Designing a minibinder against an S-layer homology domain protein

The surface covered by this binder was a patch of helices and loops, with tryptophans, leucines and prolines lying among arginines and acidic residues. It belonged to an S-layer homology domain-containing protein from uncultured Agathobaculum sp., and the binder was a helical protein of 87 residues. All structures and binding effects described here were computed, not measured in a laboratory.

Target sequence: MTFKQVLSYFLTGAAVLSVTTTALAADIPADVRASVWYHPAVEYVLENGLMDTAGQDAFAPDDPVTRRQAADAICRGAKRRGQGQALPVTDAAQAVRLLPGAADGAITREELAVLLAWYDRLLRGGETAPIGRWDDADRELRSFTDYDAVSAWARDSITLCLADDLLHGNVDGSFGPQEPVTRAELAQVLYNVAHR

Starting binder: NENIEFHIEILALLLQYNEGYVDEKFKKKVQKFLAKMVEYFEKGNFKKLKKEAKKFKKYLKKQKKVETIVTFPMIIILDRIIYEIEK

Backbone model:
């Protein structure tokens, strides 16, 4: 590649990037309307480098998130908020190994709960969770209409997420443990963790 | 299998990372669980490995004087080990 070709790519790429939405400019991609409930969360994750856009002028809020992508976003969040705390499994590639599914498969809500519970200390900036909310969270988990769909290995992680307000049940009284997680939902979770 | 071995190693690292947050009684109890789990894994006795992991999880959940920030990552790892044995 010649110097003129490299310079042309820089000028063309810089112009395209300067015209397209950037996280630093707080320009929210067009597919995230200002009236949607997750708009502040998308703004937060883009401005803080926790998630990336899905392309030119797109966030893709309804797209499913892979296990690798969710682990990457959560790890970025944990690194920004961790204050010298250390924990094994601090990169996204190792974090995916905490989950039973393939890295490029869609993460489920109960699998997301495992990642959130793992990084809870770092996501909280080193603060400890109050233990006294555990019994209430356990009762809430057991009251979900789809409790029987919760995997045995996820139950305690979901309980922690409920106790720590990292995740919530759905409006219809379900938890949706096997449902895929969307990019908008992941953004909202990361926003909620930072603003609680 | 390699996933089980990985998770046992992380479990040992978790104890090391948290040694400043726990007393010697808790540390020695956890070391006992780990030693038995390593022995059963090396012998290929996955039935006993599963039983020991479940005992370890029950012990952790009963610890009122140990912060959940210490015990819960261990619980996640134990749940993963149990899942790998049962699948």

Each variant was made from, and compared with, the parent sequence, meaning the best binder up to that point.

The first variant combined p.Glu67Met and p.Arg80Asp. Glu67, in a binder loop, grazed target Thr128, while Arg80, in helix 4, hydrogen-bonded to the backbone of target Arg97 and Leu99 and lay against Pro100. Predicted binding strength was far lower than for the parent sequence. No reliable binding arrangement emerged, so contacts could not explain the loss.

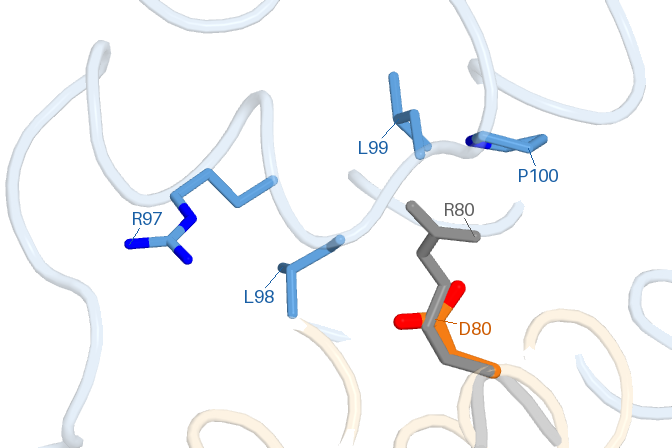
The p.Arg80Asp edit, overlaid on the parent's pose, with the old side chain gray, the new one orange and target Arg97 to Pro100 blue. Only one of the repeated predictions is pictured each time, with dashes for its possible hydrogen bonds; a bond that most other predictions lack is treated as absent in the text.

The next variant paired p.Ile76Gly with p.Arg80Ala. In helix 4, Ile76 rested on target Ala117 and Trp118, a turn from Arg80 and its hydrogen bonds. The pair produced much weaker predicted binding. Again the binder could not be placed confidently. Both edits removed packing surface, and glycine may also have loosened the helix.

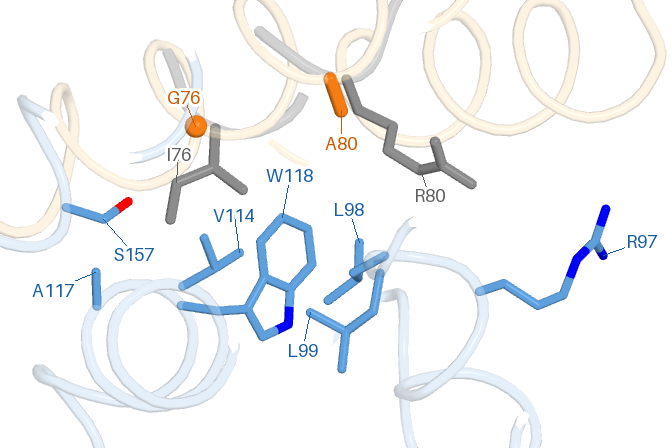
The p.Ile76Gly and p.Arg80Ala edits, with target Arg97, Leu98, Ala117 and Trp118.

Then came p.Leu13Glu with p.Arg80Leu. Leu13, in helix 1, touched target Pro88, and Arg80 held the target backbone near Pro100. This variant was predicted to engage the target far more strongly and became the parent sequence. Glu13 still touched target Pro88, while Leu80 settled against target Leu98. The binder shifted, and its Tyr17 gained hydrogen bonds to target Gln85 and the Leu122 backbone. Leucine plausibly offered nonpolar packing that aspartate and alanine could not, although this pair alone could not assign the credit.

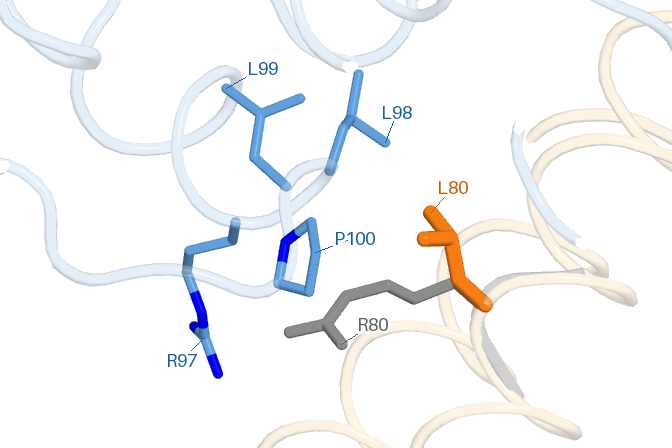
The p.Arg80Leu edit, with target Arg97 to Pro100.

The single edit p.Ile69Arg replaced a helix 4 residue lying against target Arg121 and Arg124. Computed binding strength was higher, and the edit was carried forward. Arg69 kept only the contact with target Arg124, but binder Glu67 and Thr68 gained hydrogen bonds to the target backbone at Gly126 and Glu127. A closer fit to that loop may have outweighed contacts lost elsewhere, since charge alone would not favor one arginine beside another.

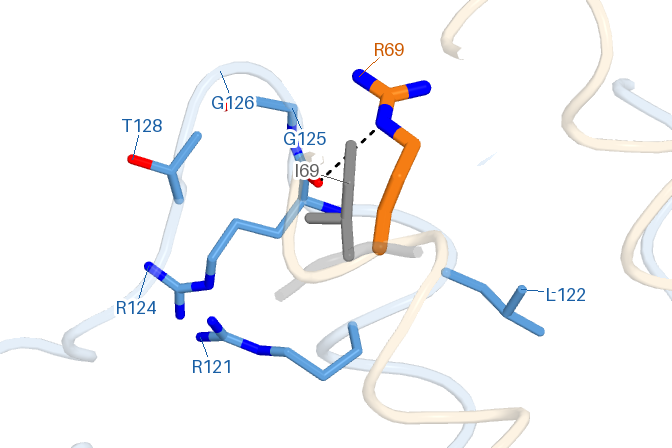
The p.Ile69Arg edit, with target Arg121, Arg124 and Gly126.

Another variant carried p.Phe6Pro and p.Pro73Glu. Phe6, in helix 1, leaned on target Gln94 and Arg97, and Pro73, in helix 4, nestled against target Trp118, Arg121 and Leu122. The edits produced far weaker modelled binding. The binder moved, Pro6 scarcely reached target Arg97, and Glu73 met target Leu87 and formed a salt bridge with Arg121. That bridge apparently could not repay the lost packing or the possible strain of proline in helix 1.

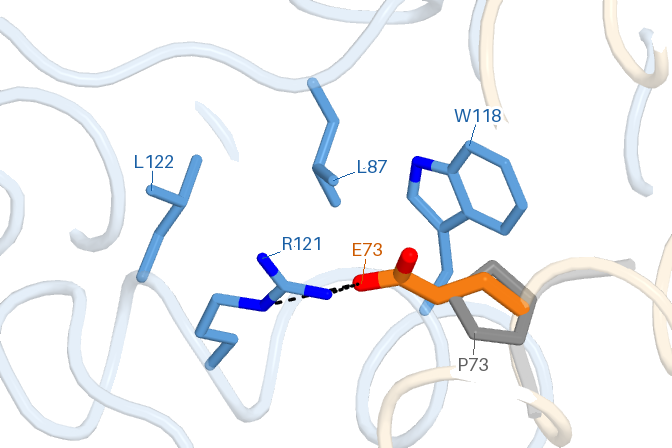
The p.Pro73Glu edit, with target Leu87, Trp118, Arg121 and Leu122.

The edits p.Glu13Val and p.Arg69Gln changed residues touching target Pro88 and Arg124, respectively. The variant was predicted to engage the target much less strongly than the parent sequence. Val13 hardly met target Pro88, while Gln69 touched target Arg121, Arg124 and Thr128 and hydrogen-bonded to the Ala129 backbone. The binder shifted, however, and its Tyr17 and Glu67 lost their bonds to target Gln85 and Gly126, which may have cost more than was gained.

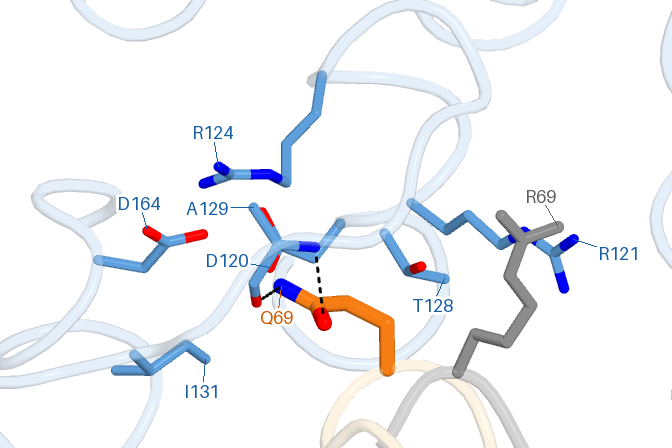
The p.Arg69Gln edit, with target Arg121, Arg124, Thr128 and Ala129.

Next were p.Phe6His and p.Glu67Thr. Phe6 lay on target Gln94 and Arg97, and Glu67 bonded to the backbone of target Gly126. Predicted binding strength was about level with the parent sequence, which was retained. His6 kept contact with target Arg97, and Thr67 bonded to the backbone of target Glu127 as binder Thr68 let go of it. The binder seemed to have traded comparable contacts.

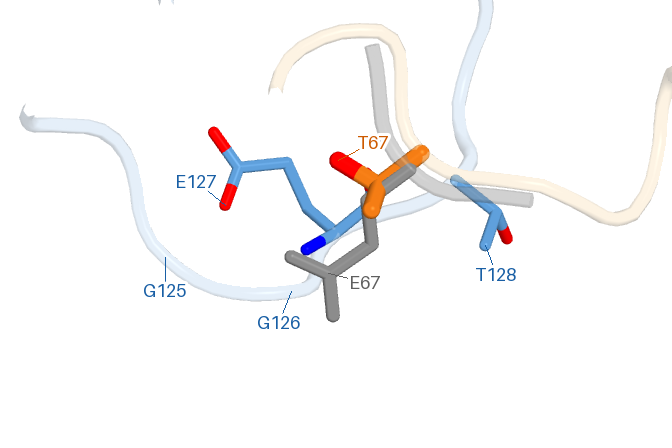
The p.Glu67Thr edit, with target Gly125 to Thr128.

The edit p.Glu13Leu restored the original residue where glutamate touched target Pro88. It produced essentially unaltered predicted binding and was not adopted. Leucine made the same contact. This suggested that p.Arg80Leu had supplied most of the gain when positions 13 and 80 changed together.

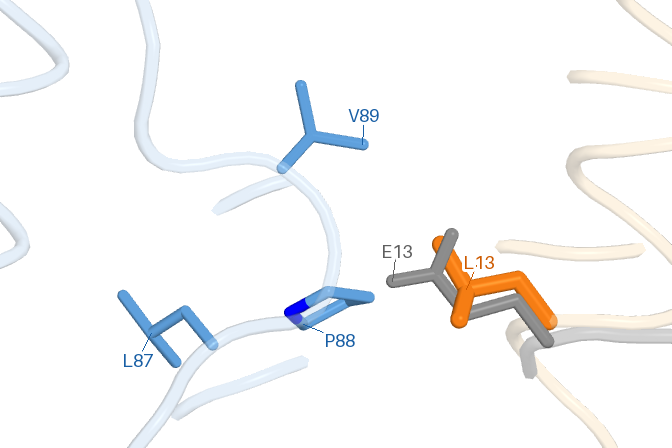
The p.Glu13Leu edit, with target Leu87, Pro88 and Val89.

The following variant joined p.Leu14Phe to p.Pro73Asp. Both old residues touched target Trp118, and Leu14, in helix 1, also reached target Pro88. In the model, it engaged the target far less strongly. The binder shifted, with Phe14 adding target Leu87 and Asp73 retaining only target Trp118. A carboxylate against an aromatic ring was probably costly, though the bulkier Phe14 could also have contributed.

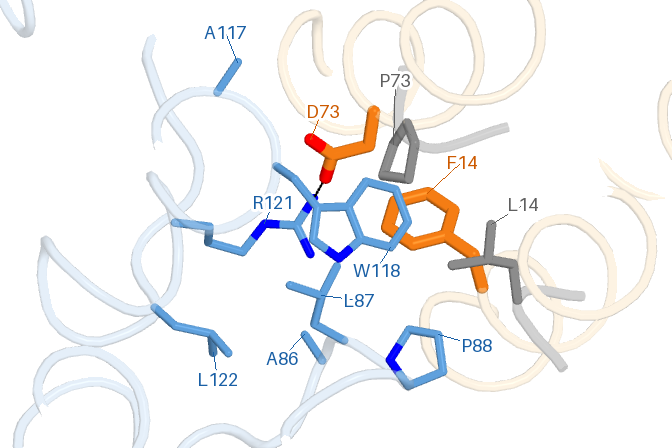
The p.Leu14Phe and p.Pro73Asp edits, with target Leu87, Pro88 and Trp118.

The edits p.Phe72Ala and p.Pro73Gln altered neighbors in helix 4. Phe72 sat among target Arg121, Ile131, Trp134, Asp156, Ser157 and Leu160, with Pro73 against target Trp118, Arg121 and Leu122. Expected binding strength was far lower than for the parent sequence. In a shifted pose, Ala72 only brushed target Leu160, while Gln73 hydrogen-bonded to the backbone of target Trp118. Emptying the phenylalanine's pocket was a likely cause, but could not be separated from losing the proline.

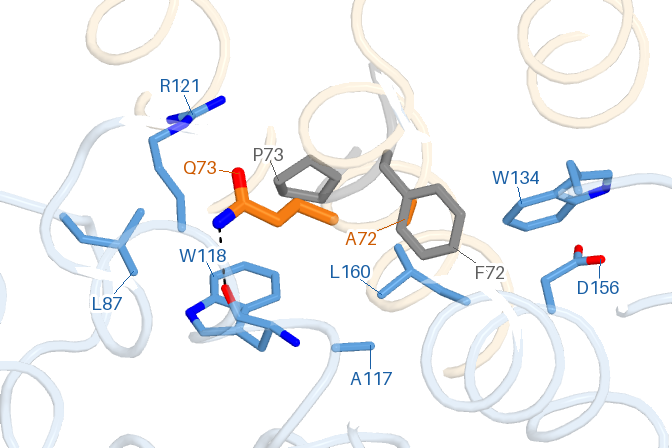
The p.Phe72Ala and p.Pro73Gln edits, with target Trp118, Trp134 and Leu160.

With p.Asn3Glu and p.Phe72Ser, the changes fell on a helix 1 residue that skimmed target Arg97 and on the ring filling that pocket. They produced weaker predicted binding. Glu3 formed a salt bridge with target Arg97, but Ser72 reached only target Arg121 and Leu160. The new ion pair probably could not replace the ring's broad packing.

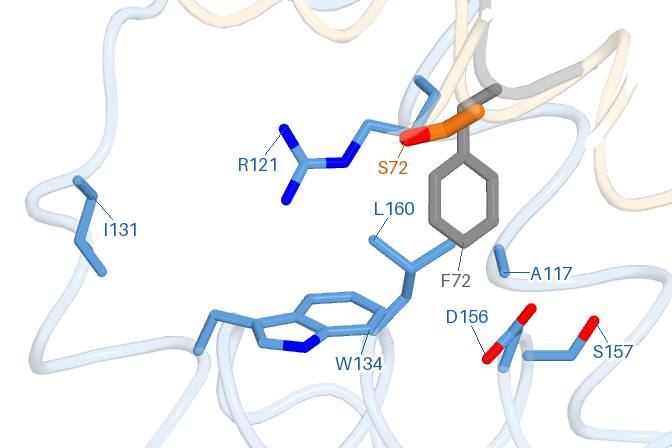
The p.Phe72Ser edit, with target Arg121, Ile131, Trp134 and Leu160.

In helix 3, p.Lys61Arg replaced a lysine that formed a salt bridge with target Asp156. The variant was predicted to engage the target about as strongly as the parent sequence, which stayed in place. Arginine kept the bridge, so either positive side chain appeared adequate.

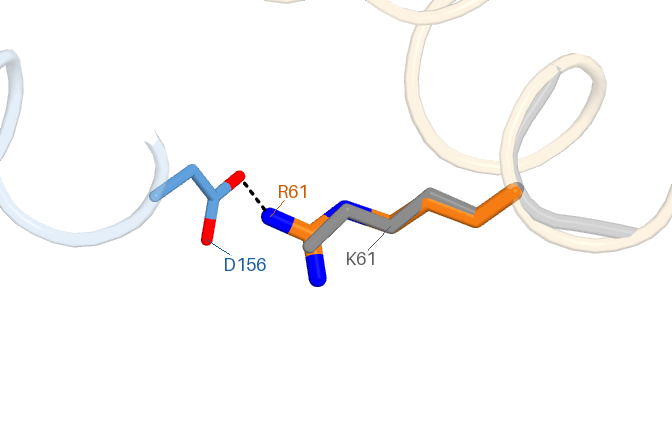
The p.Lys61Arg edit, with target Asp156.

Another pairing was p.Asn3Gln with p.Asp79Asn. Asn3 just reached target Arg97, while Asp79, in helix 4, lay on target Trp153, near the like charge of target Asp156. Computed binding strength was roughly level, and neither edit was kept. Gln3 hydrogen-bonded to target Arg97, and Asn79 to target Asp156, but binder Leu80 lost touch with target Trp153. That loss, or competition from water, may have offset the new bonds.

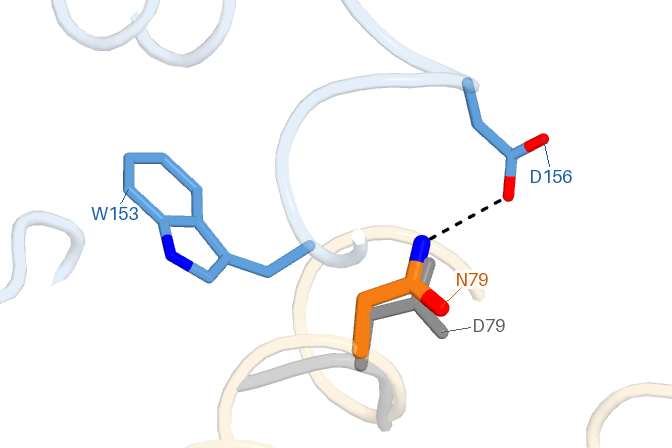
The p.Asp79Asn edit, with target Trp153 and Asp156.

The edits p.Arg69Lys and p.Phe72Leu exchanged the arginine beside target Arg124 and the ring in the pocket by target Trp134. They produced much weaker modelled binding. The binder moved, Lys69 lay near the positive charge of target Arg121, and Leu72 touched only target Asp156 and Leu160. Repulsion and an underfilled pocket were both plausible causes.

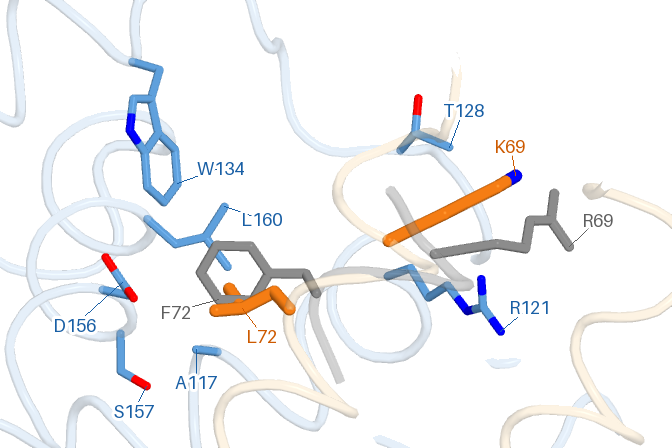
The p.Arg69Lys and p.Phe72Leu edits, with target Arg121, Trp134, Asp156 and Leu160.

The edit p.Tyr83Trp enlarged a helix 4 ring resting on target Pro100 and Trp153. The variant was expected to engage the target about as strongly as the parent sequence and was not adopted. Tryptophan had the same partners, suggesting that tyrosine already covered the useful surface.

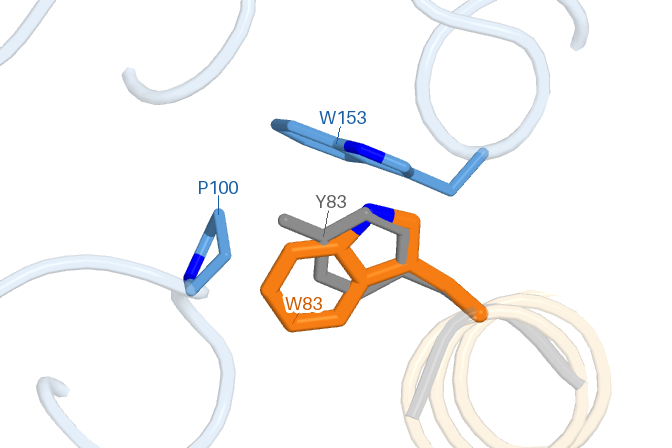
The p.Tyr83Trp edit, with target Pro100 and Trp153.

The best design overall carried p.Leu13Glu, p.Ile69Arg and p.Arg80Leu. It was predicted to bind far better than the starting binder, with a confidently modelled interface.

Final binder: NENIEFHIEILAELLQYNEGYVDEKFKKKVQKFLAKMVEYFEKGNFKKLKKEAKKFKKYLKKQKKVETRVTFPMIIILDLIIYEIEK

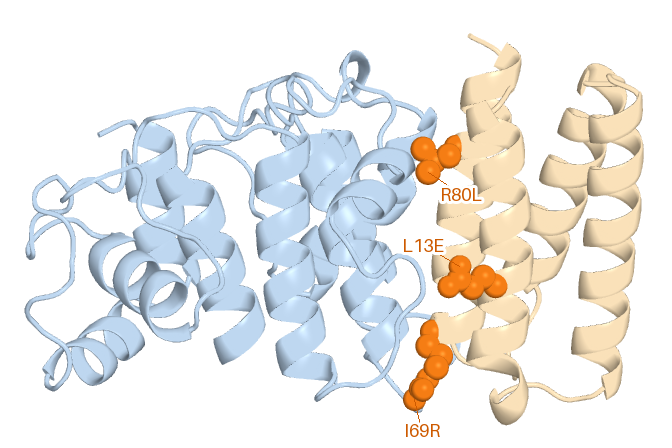
The final complex, with the target pale blue, the binder pale orange and side chains that differ from the start as orange spheres.

The predictions favored a largely nonpolar binder face: Phe72 in the pocket by target Trp134, and Ile10, Leu14, Pro73, Ile76 and Ile77 around target Trp118. They also favored leucine at binder position 80 against target Leu98, and arginine at 69, with its neighbors bonded to the target loop at Gly126 and Glu127. Binder position 13 accepted leucine or glutamate, 61 lysine or arginine, and 83 tyrosine or tryptophan. The changes to avoid, all inferred from paired edits, were a smaller residue at 72, a polar or charged one at 73, aspartate or alanine at 80, glutamine or lysine at 69, and helix breakers at 6 or 76. New hydrogen bonds and salt bridges did not rescue predicted binding once the central packing was lost.